User: What chemical problem does this site on the SLAP domain-containing protein from Cerasibacillus terrae pose for a minibinder?

Reply: It mixes aromatic and aliphatic side chains with exposed strand backbone and scattered charges. A binder has to cover the greasy parts while giving polar groups partners to replace the water they lose. Every structure and outcome here is an in silico prediction, not a measurement.

User: The target sequence is: MLLETQLKLDLDPAWEKTLSGTQKQQLQGKVSTLDHSIDLFHIICFHTNQKKNGGFVLSLLLCNYLKQSLPLNQVKIDITNREKGVFINGEFTPHIVLKPRTVKPWSFIFEPEQTTIRNKHFTEGTITFQITSNENPILYHDTFIM

The starting binder sequence is: SSSNIRDLLRRLRPLLRIAKGQYSKKRAEEIEKAEKIVEELEEQADDDEEVARKARQILIDKYDVLGDAWGFEEVVEELLEEFQ

Modelled complex:
Amino acid sequence: MLLETQLKLDLDPAWEKTLSGTQKQQLQGKVSTLDHSIDLFHIICFHTNQKKNGGFVLSLLLCNYLKQSLPLNQVKIDITNREKGVFINGEFTPHIVLKPRTVKPWSFIFEPEQTTIRNKHFTEGTITFQITSNENPILYHDTFIM
Amino acid sequence: SSSNIRDLLRRLRPLLRIAKGQYSKKRAEEIEKAEKIVEELEEQADDDEEVARKARQILIDKYDVLGDAWGFEEVVEELLEEFQ
């Protein structure tokens, strides 16, 4: 099996020390099921939480299928579902670097002021994920399933 | 004891760094201020009662912010119980 056909999980050291063995195994399992033949940037949702205060937590696998590092110093995220009355948006400064051929878990936390969810049974939508700090900005736009 | 407070500061700093990267710009700036205070307290590295009070206050003030991150809920509860 060629190493280039499989992405490696890159856990931030803080999560490495705090996640349970079960949580780590769940993440590794999701990484193992990815299509490793893609040559681009991709995101996968693995957890969401609608906060009691009206905010929203979006937990993603940030997948760098490229053979070069991909810095994420500034990011803009928009999530919409017109039918469910969902409009969520935010701008973030994660200051992380996706190593070549790696998957990095990361959460984005939206404040109540950034979050409109009319129908709480929202399970899918359209996501736009912009890496705005790169010399060549990357835009990811897809149907997004929670 | 001072060793307990030094341990709190060492454990708190990476959590603040992660939280800073997960929130939007305004909240991230607030978290960065707390992160810098923790760095300053770590450099003092003494048995000062005031350092201990400030460290515990930062943990209390940022409890909700730290606990919102996926996978951090239990460690933040443990820290609060250990360093009340």

The first trial is Gln22His, in the binder's first helix. How does it fare?

Reply: The modelled interface deteriorates sharply. Gln22 lies against the target's Trp106, Ser107 and Ile109, pairing backbone to backbone with Ile109. Histidine keeps all that, reaches the target's Trp15 and hydrogen bonds to the Ser107 backbone. However, the binder's Arg17 and Ile18 lose Asp12 on the target, and Ile18 also leaves Ala14. The rigid ring may fit only by displacing its helix. The starting sequence remains the working design.

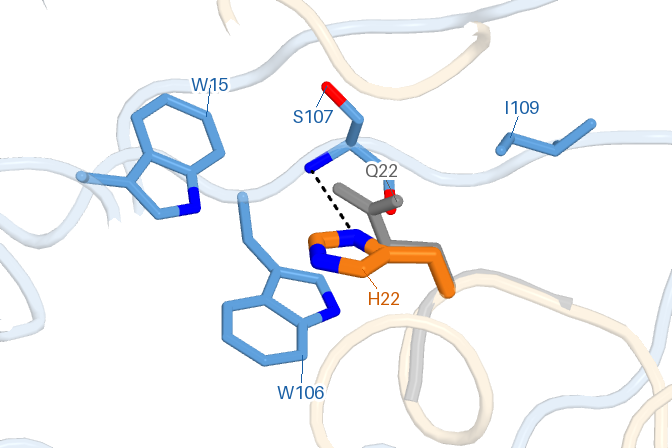
Gln22His beside target Trp15, Trp106, Ser107 and Ile109, with the old side chain gray, the new one orange and target residues blue. Dashes in these pictures mark polar contacts in a single prediction; the text goes by what most predictions agree on, which may be fewer bonds.

User: What about Gln22Leu at the same position?

Reply: Predicted binding is essentially unchanged. Leucine reproduces glutamine's packing and backbone bond, while the binder's Lys25 gains a backbone bond to the target's Glu91. The side-chain amide seems dispensable, so shape may matter more here than polarity. Gln22 stays.

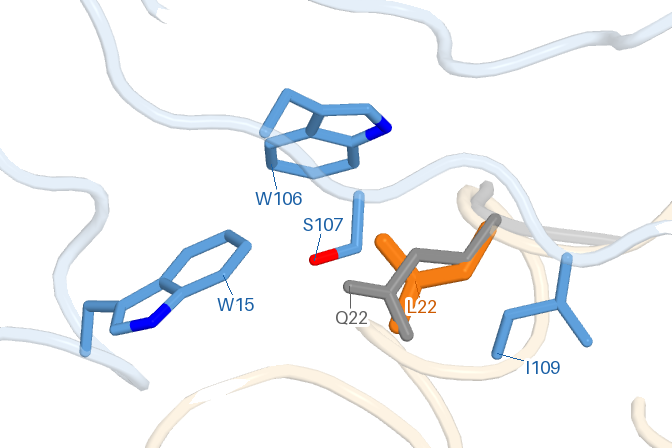
Gln22Leu with target Trp15, Trp106, Ser107 and Ile109.

User: What does Phe72Ile do, in the fourth helix?

Reply: It is predicted to weaken binding. Phenylalanine rests on the target's Trp15 and Thr18, whereas isoleucine only grazes Ala14 and Thr18. The binder's Ile18 also slips off the target's Ala14 and Trp106. New backbone hydrogen bonds appear elsewhere, but apparently cannot make up for the ring's broad surface.

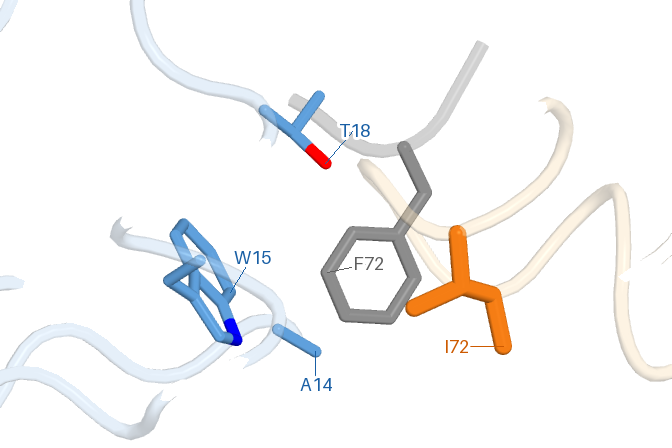
Phe72Ile with target Ala14, Trp15 and Thr18.

User: And a charge reversal in the first helix, Arg17Asp?

Reply: The modelled interface is about as good as before. Arginine forms a salt bridge with the target's Asp12, and aspartate finds no lasting partner, though the binder's Asp68 picks up the target's Ile109. That bridge probably contributes little, as is common when water competes for both charges. The change is not kept.

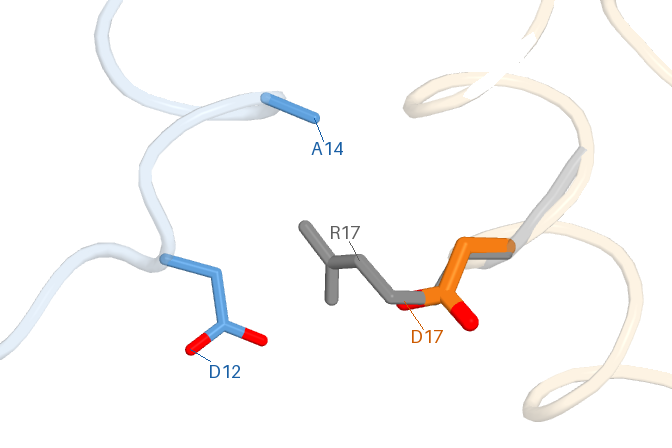
Arg17Asp with target Asp12 and Ala14.

User: How does Phe72Val compare with the working design?

Reply: Valine is predicted to destabilize the complex. It still contacts the target's Thr18 but no longer covers Trp15. Both smaller, branched replacements give up that tryptophan, which suggests that reaching it is the phenylalanine's main contribution.

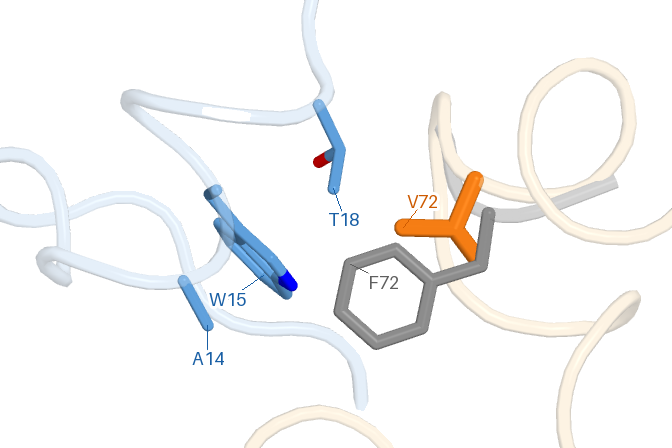
Phe72Val with target Ala14, Trp15 and Thr18.

User: What follows from Arg27Ala, in the second helix?

Reply: This variant is predicted to bind more weakly. Arginine pairs with the target's Glu111, which the short, uncharged alanine hardly reaches. The binder's Trp70 also trades the target's Gln23 for Trp15. This salt bridge appears to matter more than the one to Asp12, so Arg27 stays.

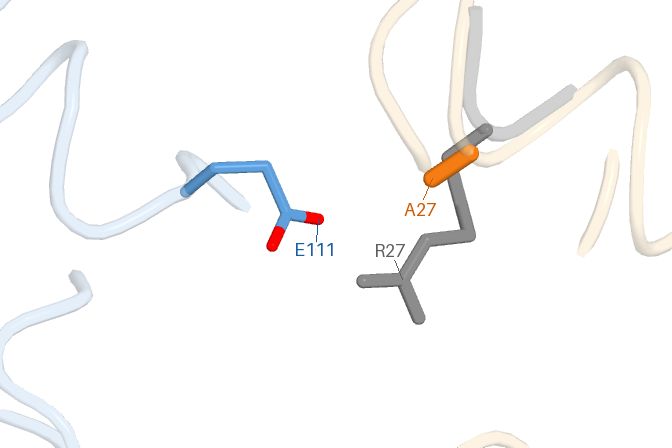
Arg27Ala with target Glu111.

User: What happens with Ala69Val, in the loop after the third helix?

Reply: The modelled interface improves. Alanine only brushes the target's Ile109, and valine lightly touches both Ile109 and Trp15. Next door, the binder's Trp70 now packs against Trp15, although the binder's Tyr23 loses the target's Glu111. Valine may fill a little hydrophobic space or steady the loop, but such faint contacts do not settle the reason. Val69 joins the working design.

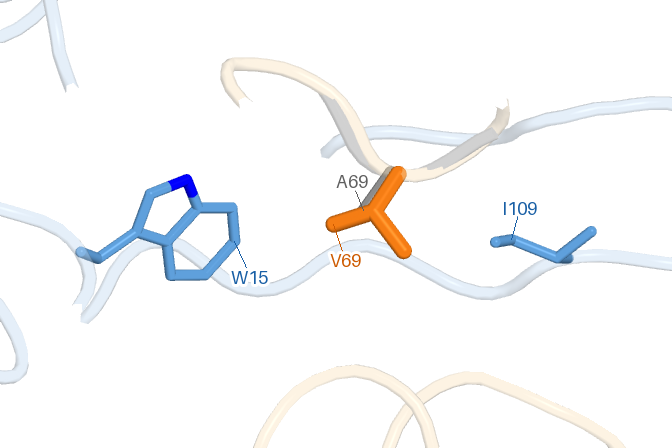
Ala69Val with target Trp15 and Ile109.

User: And Gly71Gln, in the same loop?

Reply: It is predicted to destabilize the complex severely. Glycine skims the target's Trp15, Thr18, Leu19 and Gln23, while glutamine keeps only a light touch on Gln23. The binder's first helix also loses its salt bridge to Asp12 and its packing on Ala14. Glycine probably allows a close approach, or a backbone turn, that a larger residue cannot match.

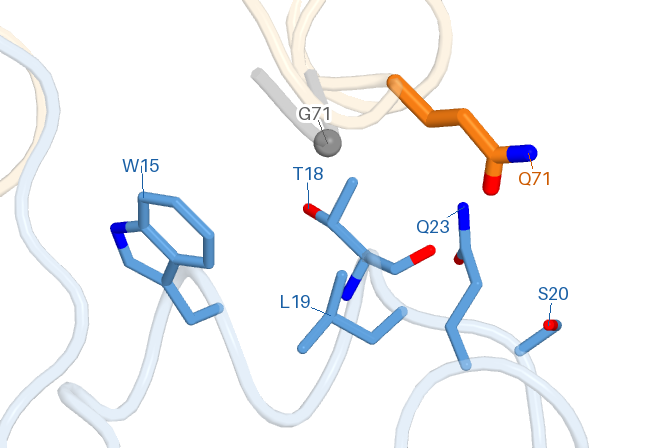
Gly71Gln with target Trp15, Thr18, Leu19, Ser20 and Gln23.

User: What does Leu15Val do in the binder's first helix?

Reply: It is predicted to weaken binding. Leucine has only marginal contact with the target's Thr18, and valine has no consistent contact at all. So small a loss hardly explains the result. Leucine may support the binder's own fold, and valine is generally less comfortable in a helix.

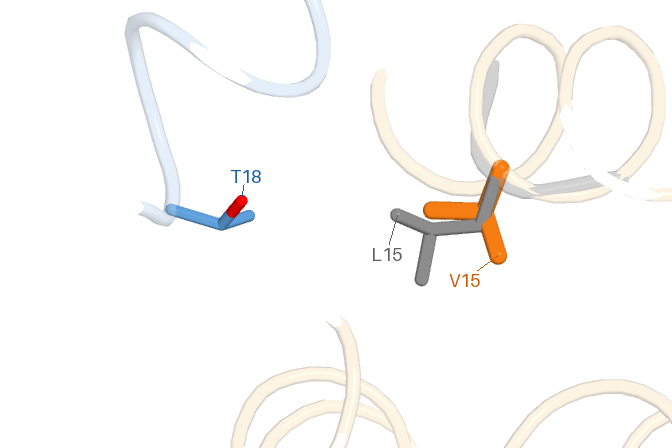
Leu15Val with target Thr18.

User: How about exchanging aromatics in the loop, with Trp70Phe?

Reply: The modelled interface deteriorates. Tryptophan spreads across the target's Trp15, Leu19, Gln23, Leu27, Phe46 and His47. Phenylalanine keeps the backbone hydrogen bond to Trp15, but packs only against Leu19 and Phe46. The smaller ring seems to underfill this largely hydrophobic pocket, even though the binder's Gln22 now reaches Trp15. Trp70 stays.

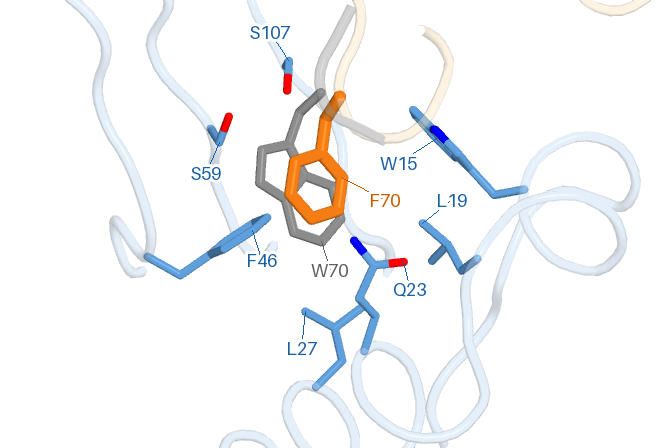
Trp70Phe with target Trp15, Leu19, Gln23, Leu27, Phe46, Ser59 and Ser107.

User: What about Ser24Asn, in the loop after the first helix?

Reply: Predicted binding holds roughly level. In the working design, serine sits against the target's Phe92. Asparagine instead makes glancing contacts with Glu91, Phe92, Ile109, Glu111 and Gln114, while the target's Trp15 gains the binder's Gln22 and loses packing from Trp70. These shifts may cancel out, and serine is retained.

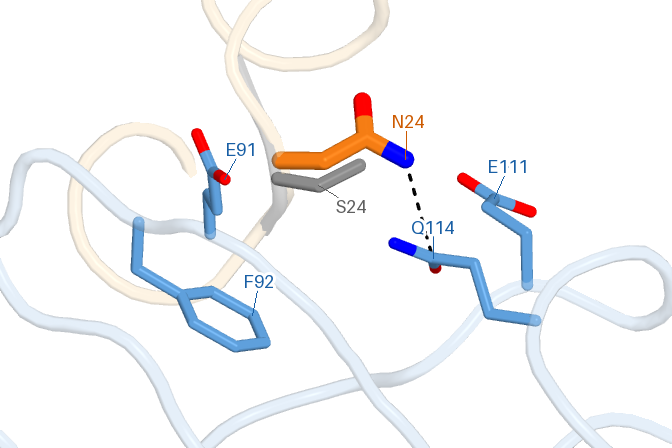
Ser24Asn with target Glu91, Phe92, Glu111 and Gln114.

User: And Val75Tyr, in the fourth helix?

Reply: The predicted stability of the complex hardly moves. Both side chains lie against the target's Thr18, and the binder's Ser24 gains a hydrogen bond to Gln114 on the target. The ring finds no new partner, suggesting an open edge with room for bulk but no reward for it. Val75 stays.

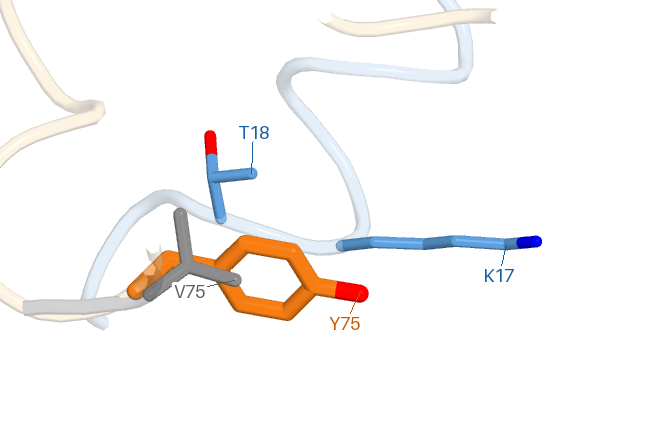
Val75Tyr with target Lys17 and Thr18.

User: What comes of Asp68Met, in the third helix?

Reply: This variant is predicted to bind more weakly. Aspartate packs against the target's Lys51 and forms a salt bridge with it, whereas methionine has no stable partner. The binder's Trp70 gains the target's Val57, Ser107 and Ile109, while its first helix loses contacts with Asp12, Ala14 and Trp15. The charge pair may help fix how the whole binder sits.

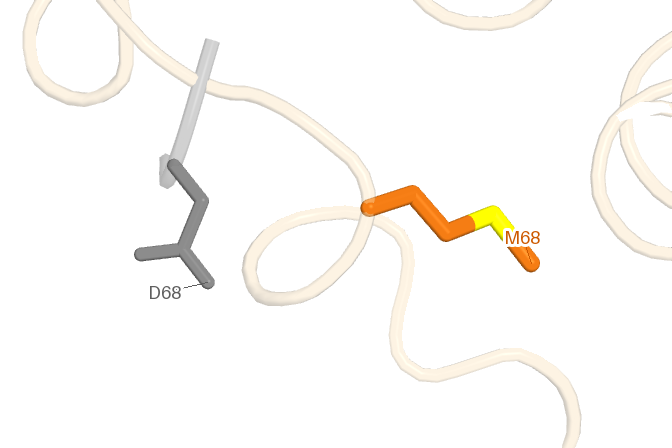
Asp68Met, with the old binder overlaid on the new pose and no target residue near enough to draw.

User: What does the binder's Ile18Met do, in the first helix?

Reply: It is predicted to strengthen binding. In the working design, isoleucine contacts the target's Asp12, Ala14 and Trp15. Methionine keeps these and extends to Trp106, a contact isoleucine had at the start but has since lost. Its longer, flexible chain and polarizable sulfur plausibly suit the neighboring tryptophans. Met18 is carried forward with Val69.

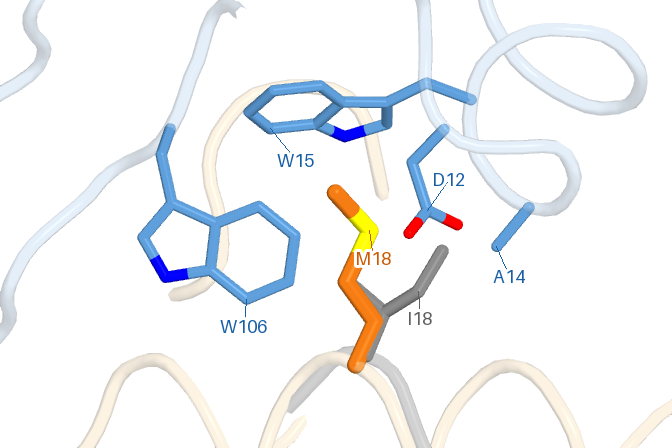
Ile18Met with target Asp12, Ala14, Trp15 and Trp106.

User: How does Asp68Val fare against that working design?

Reply: The modelled interface deteriorates greatly. Like methionine, valine gives up the target's Lys51 and finds no substitute. The binder also loses Arg17's bridge to Asp12, Lys25's packing on Thr93 and Trp70's backbone bond to Trp15, gaining only contact between its Phe72 and Ala14. Both hydrophobic replacements point to the value of the negative charge, and valine's poor fit in helices may add to the cost.

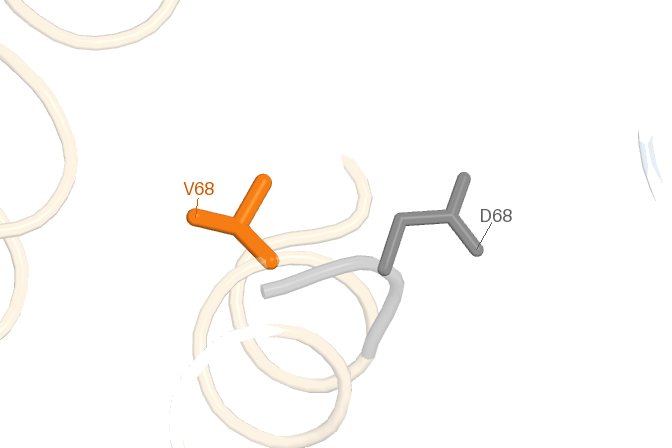
Asp68Val, with the old binder superposed on the new pose and no target residue within drawing range.

User: And Ser24Gly, in the loop after the first helix?

Reply: Glycine is predicted to weaken binding substantially. In the current working design, serine packs on the target's Phe92 and hydrogen bonds to Gln114. Glycine just skirts Glu91 and Phe92, and the binder's Lys25 leaves the target's Thr93. New packing on the target's Ala14 and Trp15 does not compensate. Since asparagine is tolerated, the loop may need a small side chain both to meet the target and to limit its own flexibility.

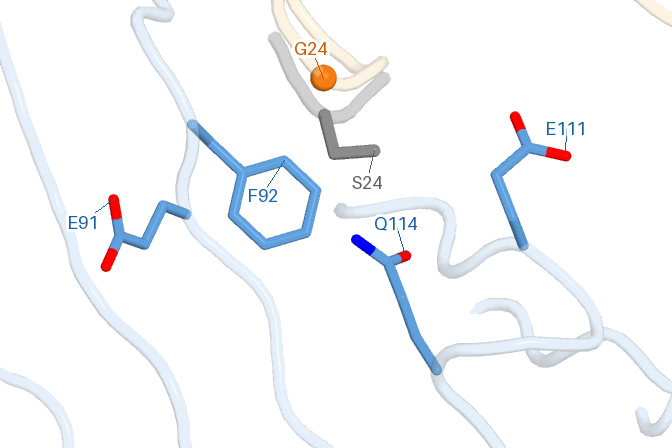
Ser24Gly with target Glu91, Phe92, Glu111 and Gln114.

User: Which design comes out best overall?

Reply: The one carrying Ile18Met/Ala69Val. It is predicted to bind far more tightly than the starting design, and its interface is modelled with confidence.

Its sequence is: SSSNIRDLLRRLRPLLRMAKGQYSKKRAEEIEKAEKIVEELEEQADDDEEVARKARQILIDKYDVLGDVWGFEEVVEELLEEFQ

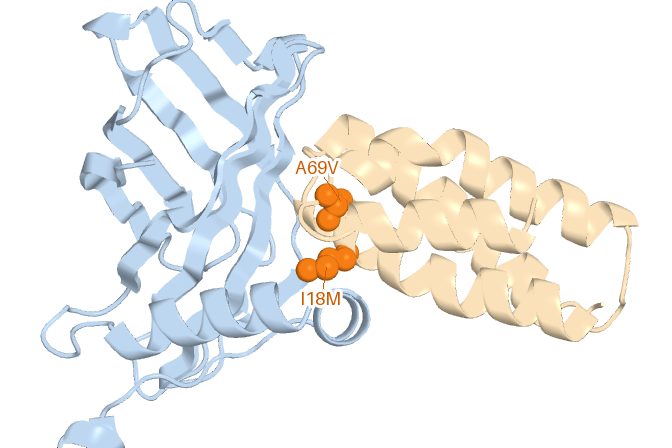
The final complex, with the target pale blue, the binder pale orange and the side chains that differ from the start as orange spheres.

User: So what does this target want from a binder?

Reply: The predictions favor broad hydrophobic cover around the target's Trp15. On the binder, that means tryptophan at 70 for the pocket lined by the target's Leu19, Leu27 and Phe46, phenylalanine at 72, and methionine at 18 to reach Trp106. Valine at 69, glycine at 71 and leucine at 15 are also preferred, though their direct contacts are light.

Along the target's strand, the binder's Gly21 and Gln22 make backbone hydrogen bonds to Trp106 and Ile109, with glutamine or leucine acceptable at 22. Position 24 suits serine or asparagine. The favored charges are the binder's Asp68 opposite Lys51 and Arg27 opposite Glu111, while positions 17 and 75 look more forgiving.

The predictions argue against shrinking the aromatics at 70 and 72, putting histidine at 22, giving 71 a long side chain, stripping 24 to glycine, or removing the charge at 27 or 68.